A helical minibinder against CutA from Planctomycetia

An arginine projecting from a helix of CutA, the divalent-cation tolerance protein from Planctomycetia, was the most distinctive residue of the site studied here, offering both a long stem to lie against and a charged tip for hydrogen bonds. A 79-residue minibinder was varied against this site, with each set of swaps made on the current lead and compared with it. All structures and effects on binding were estimates from computation, and none was measured.

The target sequence was: MTEAIQIVTTVADQQEAERIADFLVSQRLAACVQIGGPVTSLFRWEGKLDMAREWQLTIKTHASRYAEVEAAIRRIHTYDEPEILALPILAGSEGYLRWLAESVDAAV

The starting binder was: GDEELERRIRELVRGPFSEEEAERLFDRYLERAESPEEFNRIYMRMLRILGELAKNNPYADRAFDILIEYLKRRVGRRR

In the starting model, the binder's third helix ran along the target helix bearing this arginine, Arg19, together with Gln15, Glu18, Asp22 and Phe23. Its fourth helix faced target Arg75 and Ile76, and its arginine-rich tail reached target Glu54, Tyr79 and Asp80. Every swap below refers to the binder.

Under Gly1Met + Met44Ile + Asn56Arg + Phe64Leu, predicted affinity did not move appreciably. Positions 1 and 56 made no lasting contact with the target in either form. In the third helix, Ile44 lay against target Glu18, Arg19 and Asp22 just as methionine had. In the fourth, Leu64 kept the contact with target Arg75 but lost Phe23, while binder Lys72 gained a hydrogen bond to the Arg75 backbone. These small changes may have offset one another, and the starting design remained the current lead.

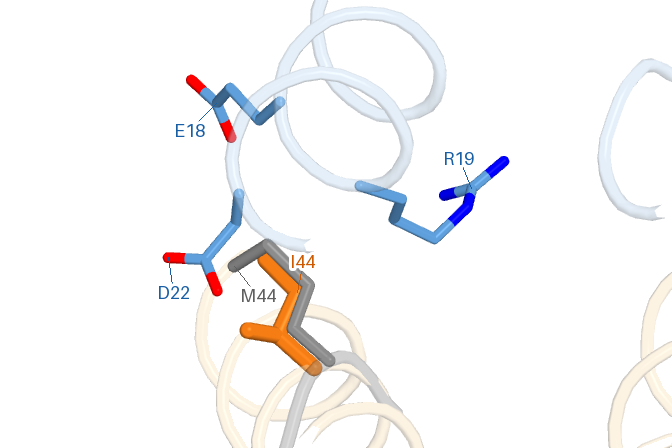
Met44Ile beside target Glu18, Arg19 and Asp22, with the old side chain in gray, the new one in orange and target residues in blue. Each close-up shows one of several predicted models, with close polar atoms joined by dashes; the description keeps to bonds found in a majority of the models.

With Phe64Leu + Ile68Gly, modelled affinity was lowered. Leu64 again missed target Phe23, and glycine gave up most of the contact that Ile68 had made with target Arg75 and Ile76. Binder Leu47 gained contact with Phe23 and Ile76, but Asp61 lost its backbone hydrogen bond to Arg75 and Leu71 left Arg19. Since Leu64 had been tolerated before, the likelier cause was glycine, which both removes a nonpolar side chain and destabilizes helices.

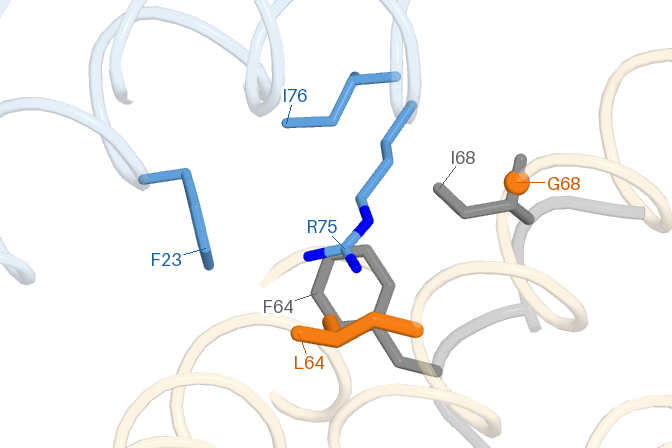
Phe64Leu + Ile68Gly near target Phe23, Arg75 and Ile76.

When Pro36Lys + Met44Ile + Glu52Asp + Lys55Arg was introduced, binding was predicted to improve. Glu52 and Lys55, in the third helix, had only brushed target Gln27, whereas Asp52 and Arg55 both formed hydrogen bonds with it. The glutamine amide can donate to a carboxylate and accept from a guanidinium group, so this pairing was a plausible source of the gain, although no swap was isolated. Lys36 grazed target Gln15 as proline had, and Ile44 preserved the methionine's contacts. This variant became the current lead.

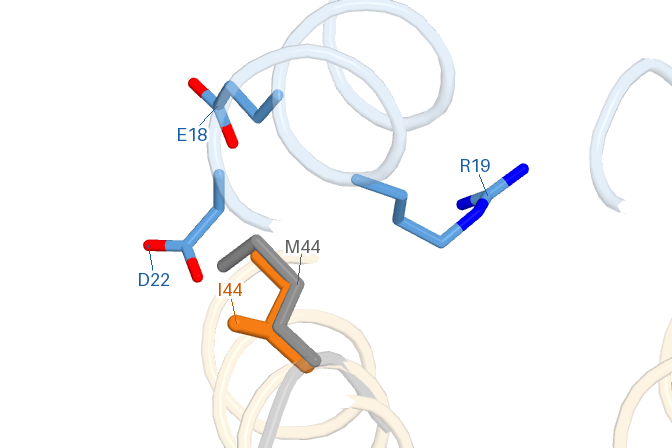
Met44Ile against target Glu18, Arg19 and Asp22.

Under Asn40Leu + Arg48Tyr + Asp52His + Phe64Ala, predicted affinity fell sharply, and the binder could no longer be placed reliably. In the lead, Asn40 had hydrogen-bonded to target Glu18, Arg19 and the Gln15 backbone, which a leucine side chain cannot do. The other swaps removed the Arg48 salt bridge to target Asp22, the carboxylate facing Gln27 and the ring against Phe23 and Arg75. The blame could not be divided among them.

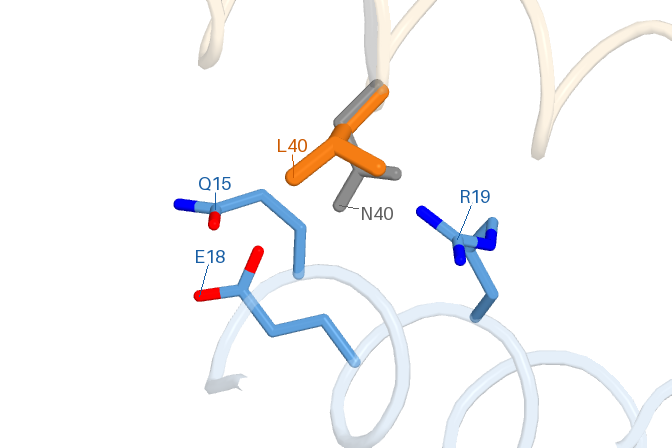
Asn40Leu near target Gln15, Glu18 and Arg19, with the variant laid onto the lead's pose.

Asn40Ser + Asp52Ser + Ile68Asp + Arg78Thr greatly lowered the expected affinity and left the binding mode uncertain. Serine was perhaps too short to reproduce the hydrogen bonds of Asn40 or Asp52, and Asp68 put a charge where isoleucine had met target Ile76. Arg78, in the tail, had only skimmed target Thr78, Tyr79 and Asp80.

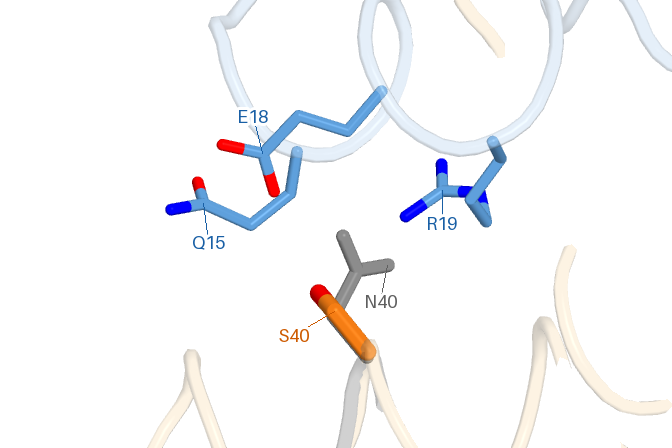
Asn40Ser near target Gln15, Glu18 and Arg19, superimposed on the lead's pose.

With Phe64Tyr + Arg78Ala in the binder, binding was predicted to weaken markedly, and no dependable arrangement emerged. Tyrosine added a hydroxyl to the ring lying against target Phe23 and Arg75, where it may have lacked room or a partner. Alanine removed a positive charge near target Asp80, though Arg78 had made little contact in this lead. The contacts did not fully explain so large a loss.

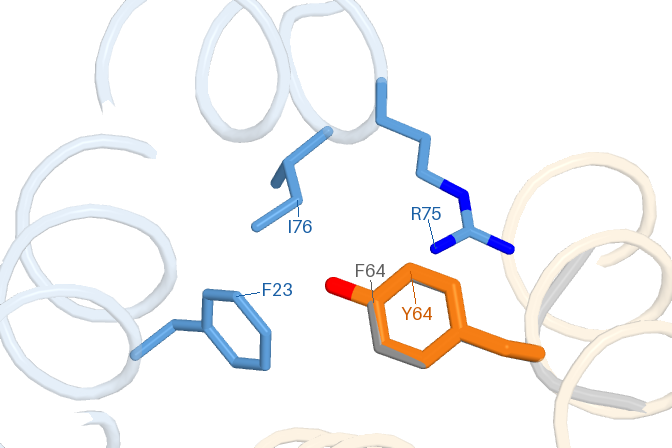
Phe64Tyr near target Phe23, Arg75 and Ile76, overlaid on the lead's pose.

Under Lys36His + Gly51Gln + Ile68Tyr + Arg78Trp, computed affinity dropped steeply, again without a trustworthy model of the complex. Gly51, in the third helix, had sat just within reach of target Phe23 and Gln27, and Ile68 directly against Arg75 and Ile76, so larger side chains may have crowded both places. Lys36 and Arg78 had touched the target only lightly.

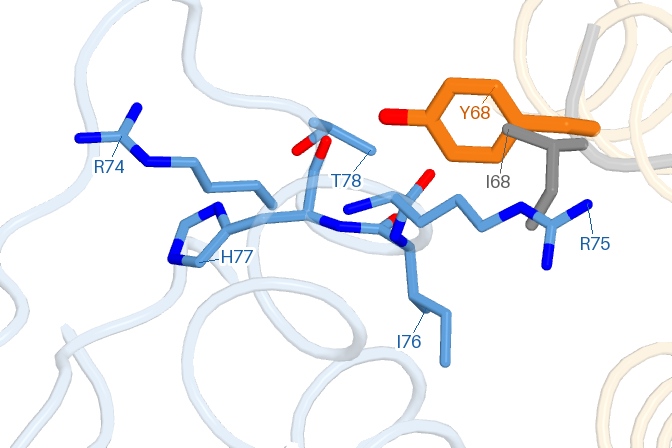
Ile68Tyr beside the target stretch from Arg74 to Thr78, placed on the lead's pose.

With Leu47Met + Arg73Glu, predicted affinity was raised. Leu47, in the third helix, had scarcely reached target Arg19 and Phe23, but the longer, flexible methionine settled against both and against Ile76, spanning the two target helices. Position 73 had no persistent contact before or after, which suggested methionine as the cause without excluding an effect of charge. Binder Lys72 also engaged target Thr78 and the Arg75 backbone, while Arg48 lost contact with Ser26 and Ile68 with Arg75. Both swaps were carried forward in the new lead.

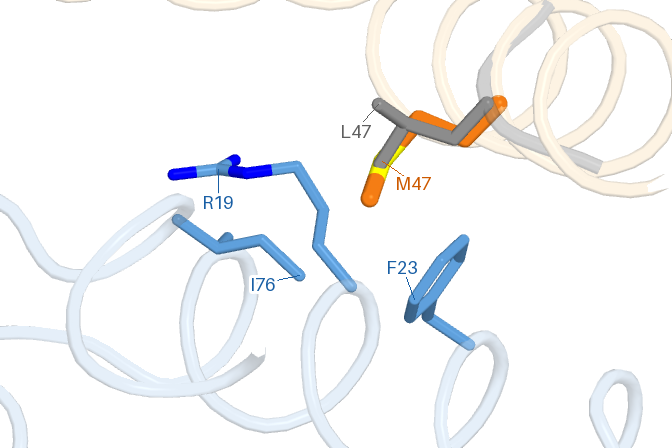
Leu47Met among target Arg19, Phe23 and Ile76.

When Arg10Glu + Met47Gln was introduced, binding was expected to stay about the same. Position 10, in the first helix, had no stable contact either way. Gln47 still lay against target Phe23 and added a hydrogen bond to the Arg19 backbone, while binder Phe64 took up contact with Ile76 and Ile68 shifted from Ile76 to Arg75. A long, unbranched side chain thus seemed to suit position 47 even with a polar tip. The lead kept its methionine.

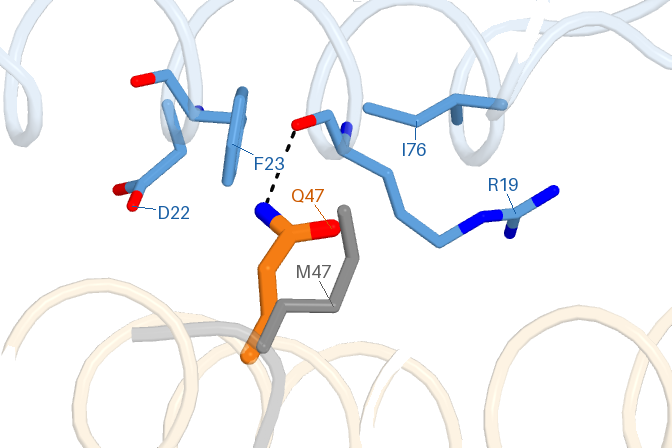
Met47Gln near target Arg19, Asp22, Phe23 and Ile76.

Under Asn40Gln + Gly51Thr + Asp65Leu + Arg79Ser, modelled affinity moved far downward, and the binder's position became unreliable. The terminal Arg79 had rested against target Phe43, Trp45 and Tyr79 and formed a salt bridge with Glu54, a setting well suited to a flat, positive guanidinium group and beyond a serine's reach. Leu65 also removed a salt bridge to target Arg75, Gln40 lengthened a well-connected side chain, and Thr51 added bulk near Phe23. Any of these could have contributed.

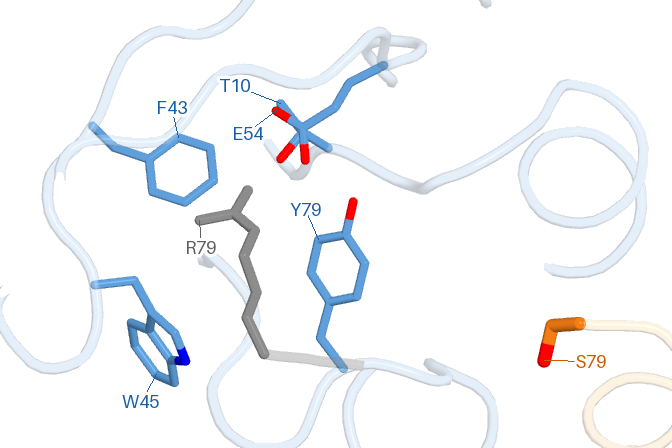
Arg79Ser near target Phe43, Trp45, Glu54 and Tyr79, laid onto the lead's pose.

Lys36Pro + Asp52Glu, which restored two starting residues, lowered the predicted affinity. Lys36 had by now come to rest against target Gln15, which proline only grazed, and Glu52 lost the hydrogen bond that aspartate had made to Gln27. Because the charge at position 52 was unchanged, side-chain length appeared to matter there, although the two reversions were not separated.

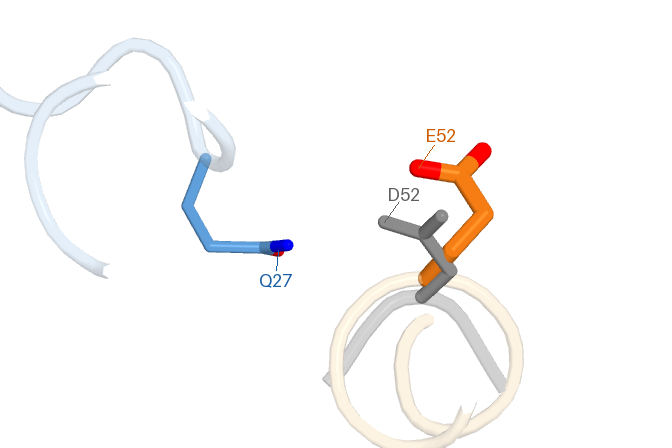
Asp52Glu opposite target Gln27.

If Tyr43Phe + Arg48Glu + Asp65Glu + Arg78Glu entered the binder, binding was expected to weaken severely, and the complex could not be modelled with confidence. Glu48 placed an acid opposite target Asp22, formerly its salt-bridge partner, and Glu78 placed another near Asp80, making repulsion a reasonable explanation. Phe43 and Glu65 were milder changes to binder residues that had engaged target Arg19 and Arg75, respectively.

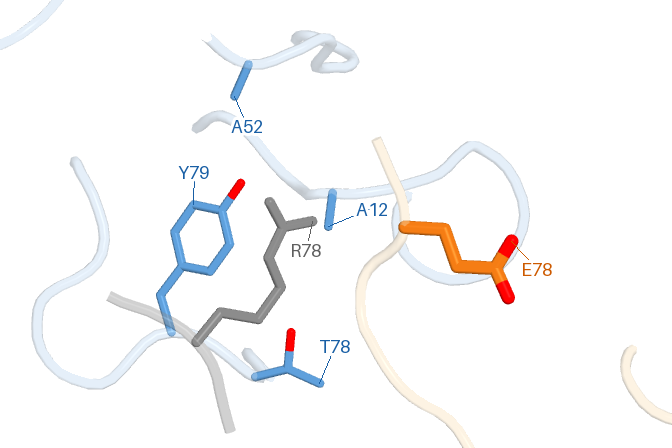
Arg78Glu near target Ala12, Thr78 and Tyr79, superimposed on the lead's pose.

Under Ile68Thr + Lys72Tyr, predicted affinity declined heavily, with no credible placement of the binder. Lys72, in the fourth helix, had hydrogen-bonded to the backbone of target Arg75 and His77 and lain against Thr78. Carbonyls at the end of a helix are good partners for an ammonium group, which tyrosine probably could not replace. Threonine meanwhile offered target Ile76 a smaller, more polar neighbor.

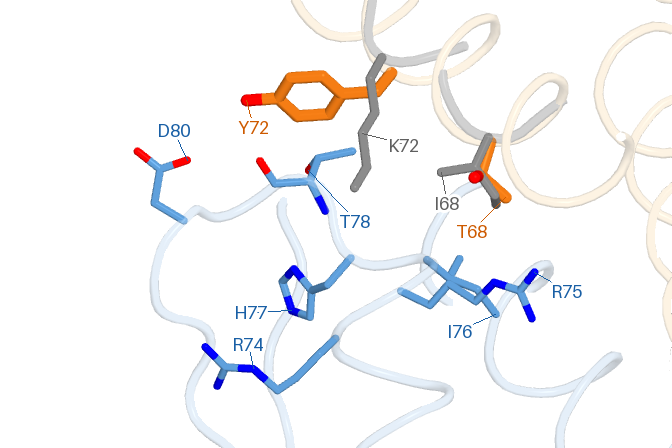
Ile68Thr + Lys72Tyr beside target Arg75, Ile76, His77 and Thr78, overlaid on the lead's pose.

With Tyr43Ala + Asp52Ser + Asp61Glu + Leu71Asp, computed affinity was much reduced. Ala43 nearly lost contact with target Arg19, and Asp71 exchanged leucine's nonpolar contact with that arginine for a salt bridge. Ser52 made no hydrogen bond to Gln27, while Glu61 kept the salt bridge to Arg75 but lost the backbone hydrogen bond. Binder Arg79 also parted from target Glu54 and Tyr79. The new charge pair did not offset these losses, perhaps because Arg19 was better served by cover along its stem.

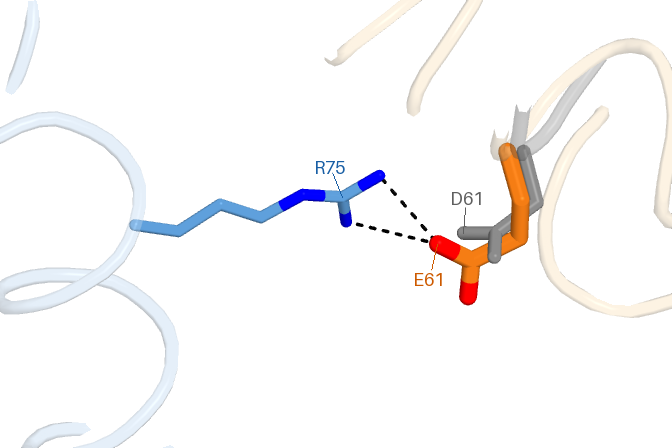
Asp61Glu next to target Arg75.

When Ile44Val + Asp52Ile + Asp65Asn + Arg78Asn was introduced, binding was predicted to weaken substantially. The smaller Val44 no longer reached target Glu18, Ile52 could not hydrogen-bond to Gln27, and Asn65 reduced a salt bridge with Arg75 to a hydrogen bond. Asn78 still touched target Tyr79 but lost the backbone hydrogen bonds to Thr78 and Asp80, suggesting that the side chain helped to position the tail. The decline probably reflected several losses together.

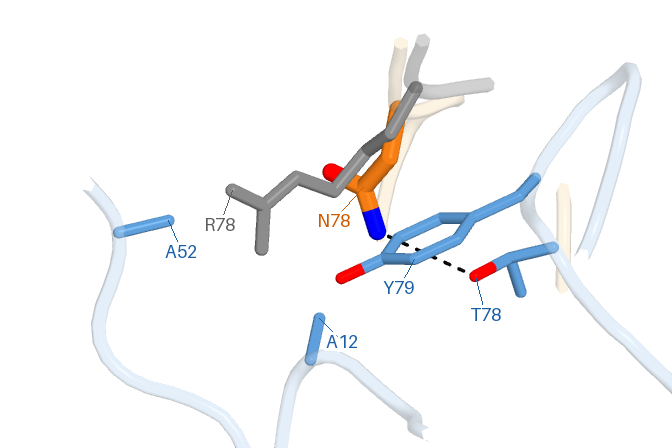
Arg78Asn near target Ala12, Thr78 and Tyr79.

Under Ile68Val + Lys72Ala, modelled affinity moved downward. Valine lost target Ile76 and only brushed Arg75, and alanine retained none of the lysine's contacts. Binder Phe64 picked up Ile76 and Arg79 picked up Asp80, but the salt bridge from Arg79 to target Glu54 disappeared. Both shortened side chains apparently fell short of their partners.

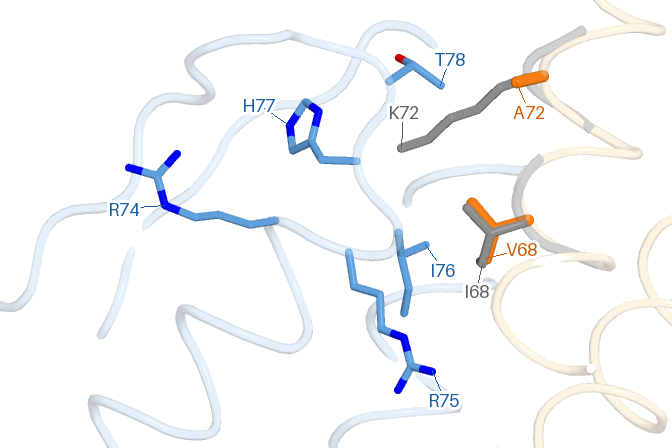
Ile68Val + Lys72Ala beside the target stretch from Arg74 to Thr78.

The best design overall therefore carried Pro36Lys + Met44Ile + Leu47Met + Glu52Asp + Lys55Arg + Arg73Glu. It was predicted to bind better than the starting design, through a confidently modelled interface.

Its sequence was: GDEELERRIRELVRGPFSEEEAERLFDRYLERAESKEEFNRIYIRMMRILGDLARNNPYADRAFDILIEYLKERVGRRR

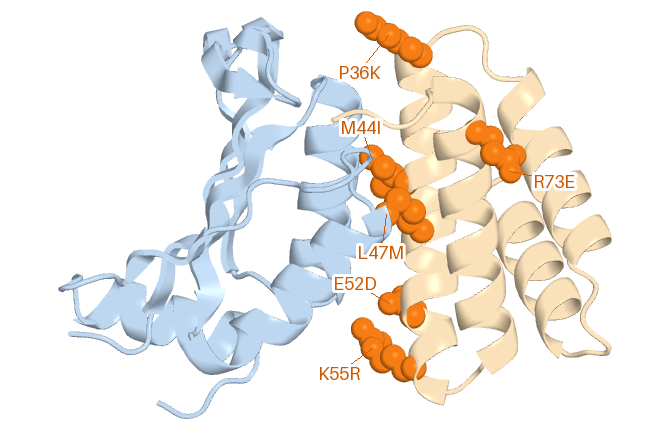
The whole final complex, with the target in pale blue, the binder in pale orange and side chains that differ from the start as orange spheres.

Taken together, the predictions favored nonpolar cover for target Arg19, Phe23 and Ile76, supplied by binder Tyr43, Ile44, Met47, Phe64, Ile68 and Leu71, with methionine also tolerated at 44, glutamine at 47 and leucine at 64. Around this core they favored well-matched polar partners: Asn40 for target Gln15, Glu18 and Arg19, Arg48 for Asp22, Asp52 and Arg55 for Gln27, and Asp61 and Asp65 for Arg75. Beyond these, binder Lys72 suited the exposed target backbone, and arginines at 78 and 79 suited the aromatic and acidic patch around target Tyr79 and Glu54. The predictions argued against acids facing target Asp22 or Asp80, added bulk at binder position 51, smaller, polar or aromatic replacements for Ile68, and loss of the long basic side chains at 72, 78 and 79. Because every variant combined swaps, these preferences remained inferences about individual positions.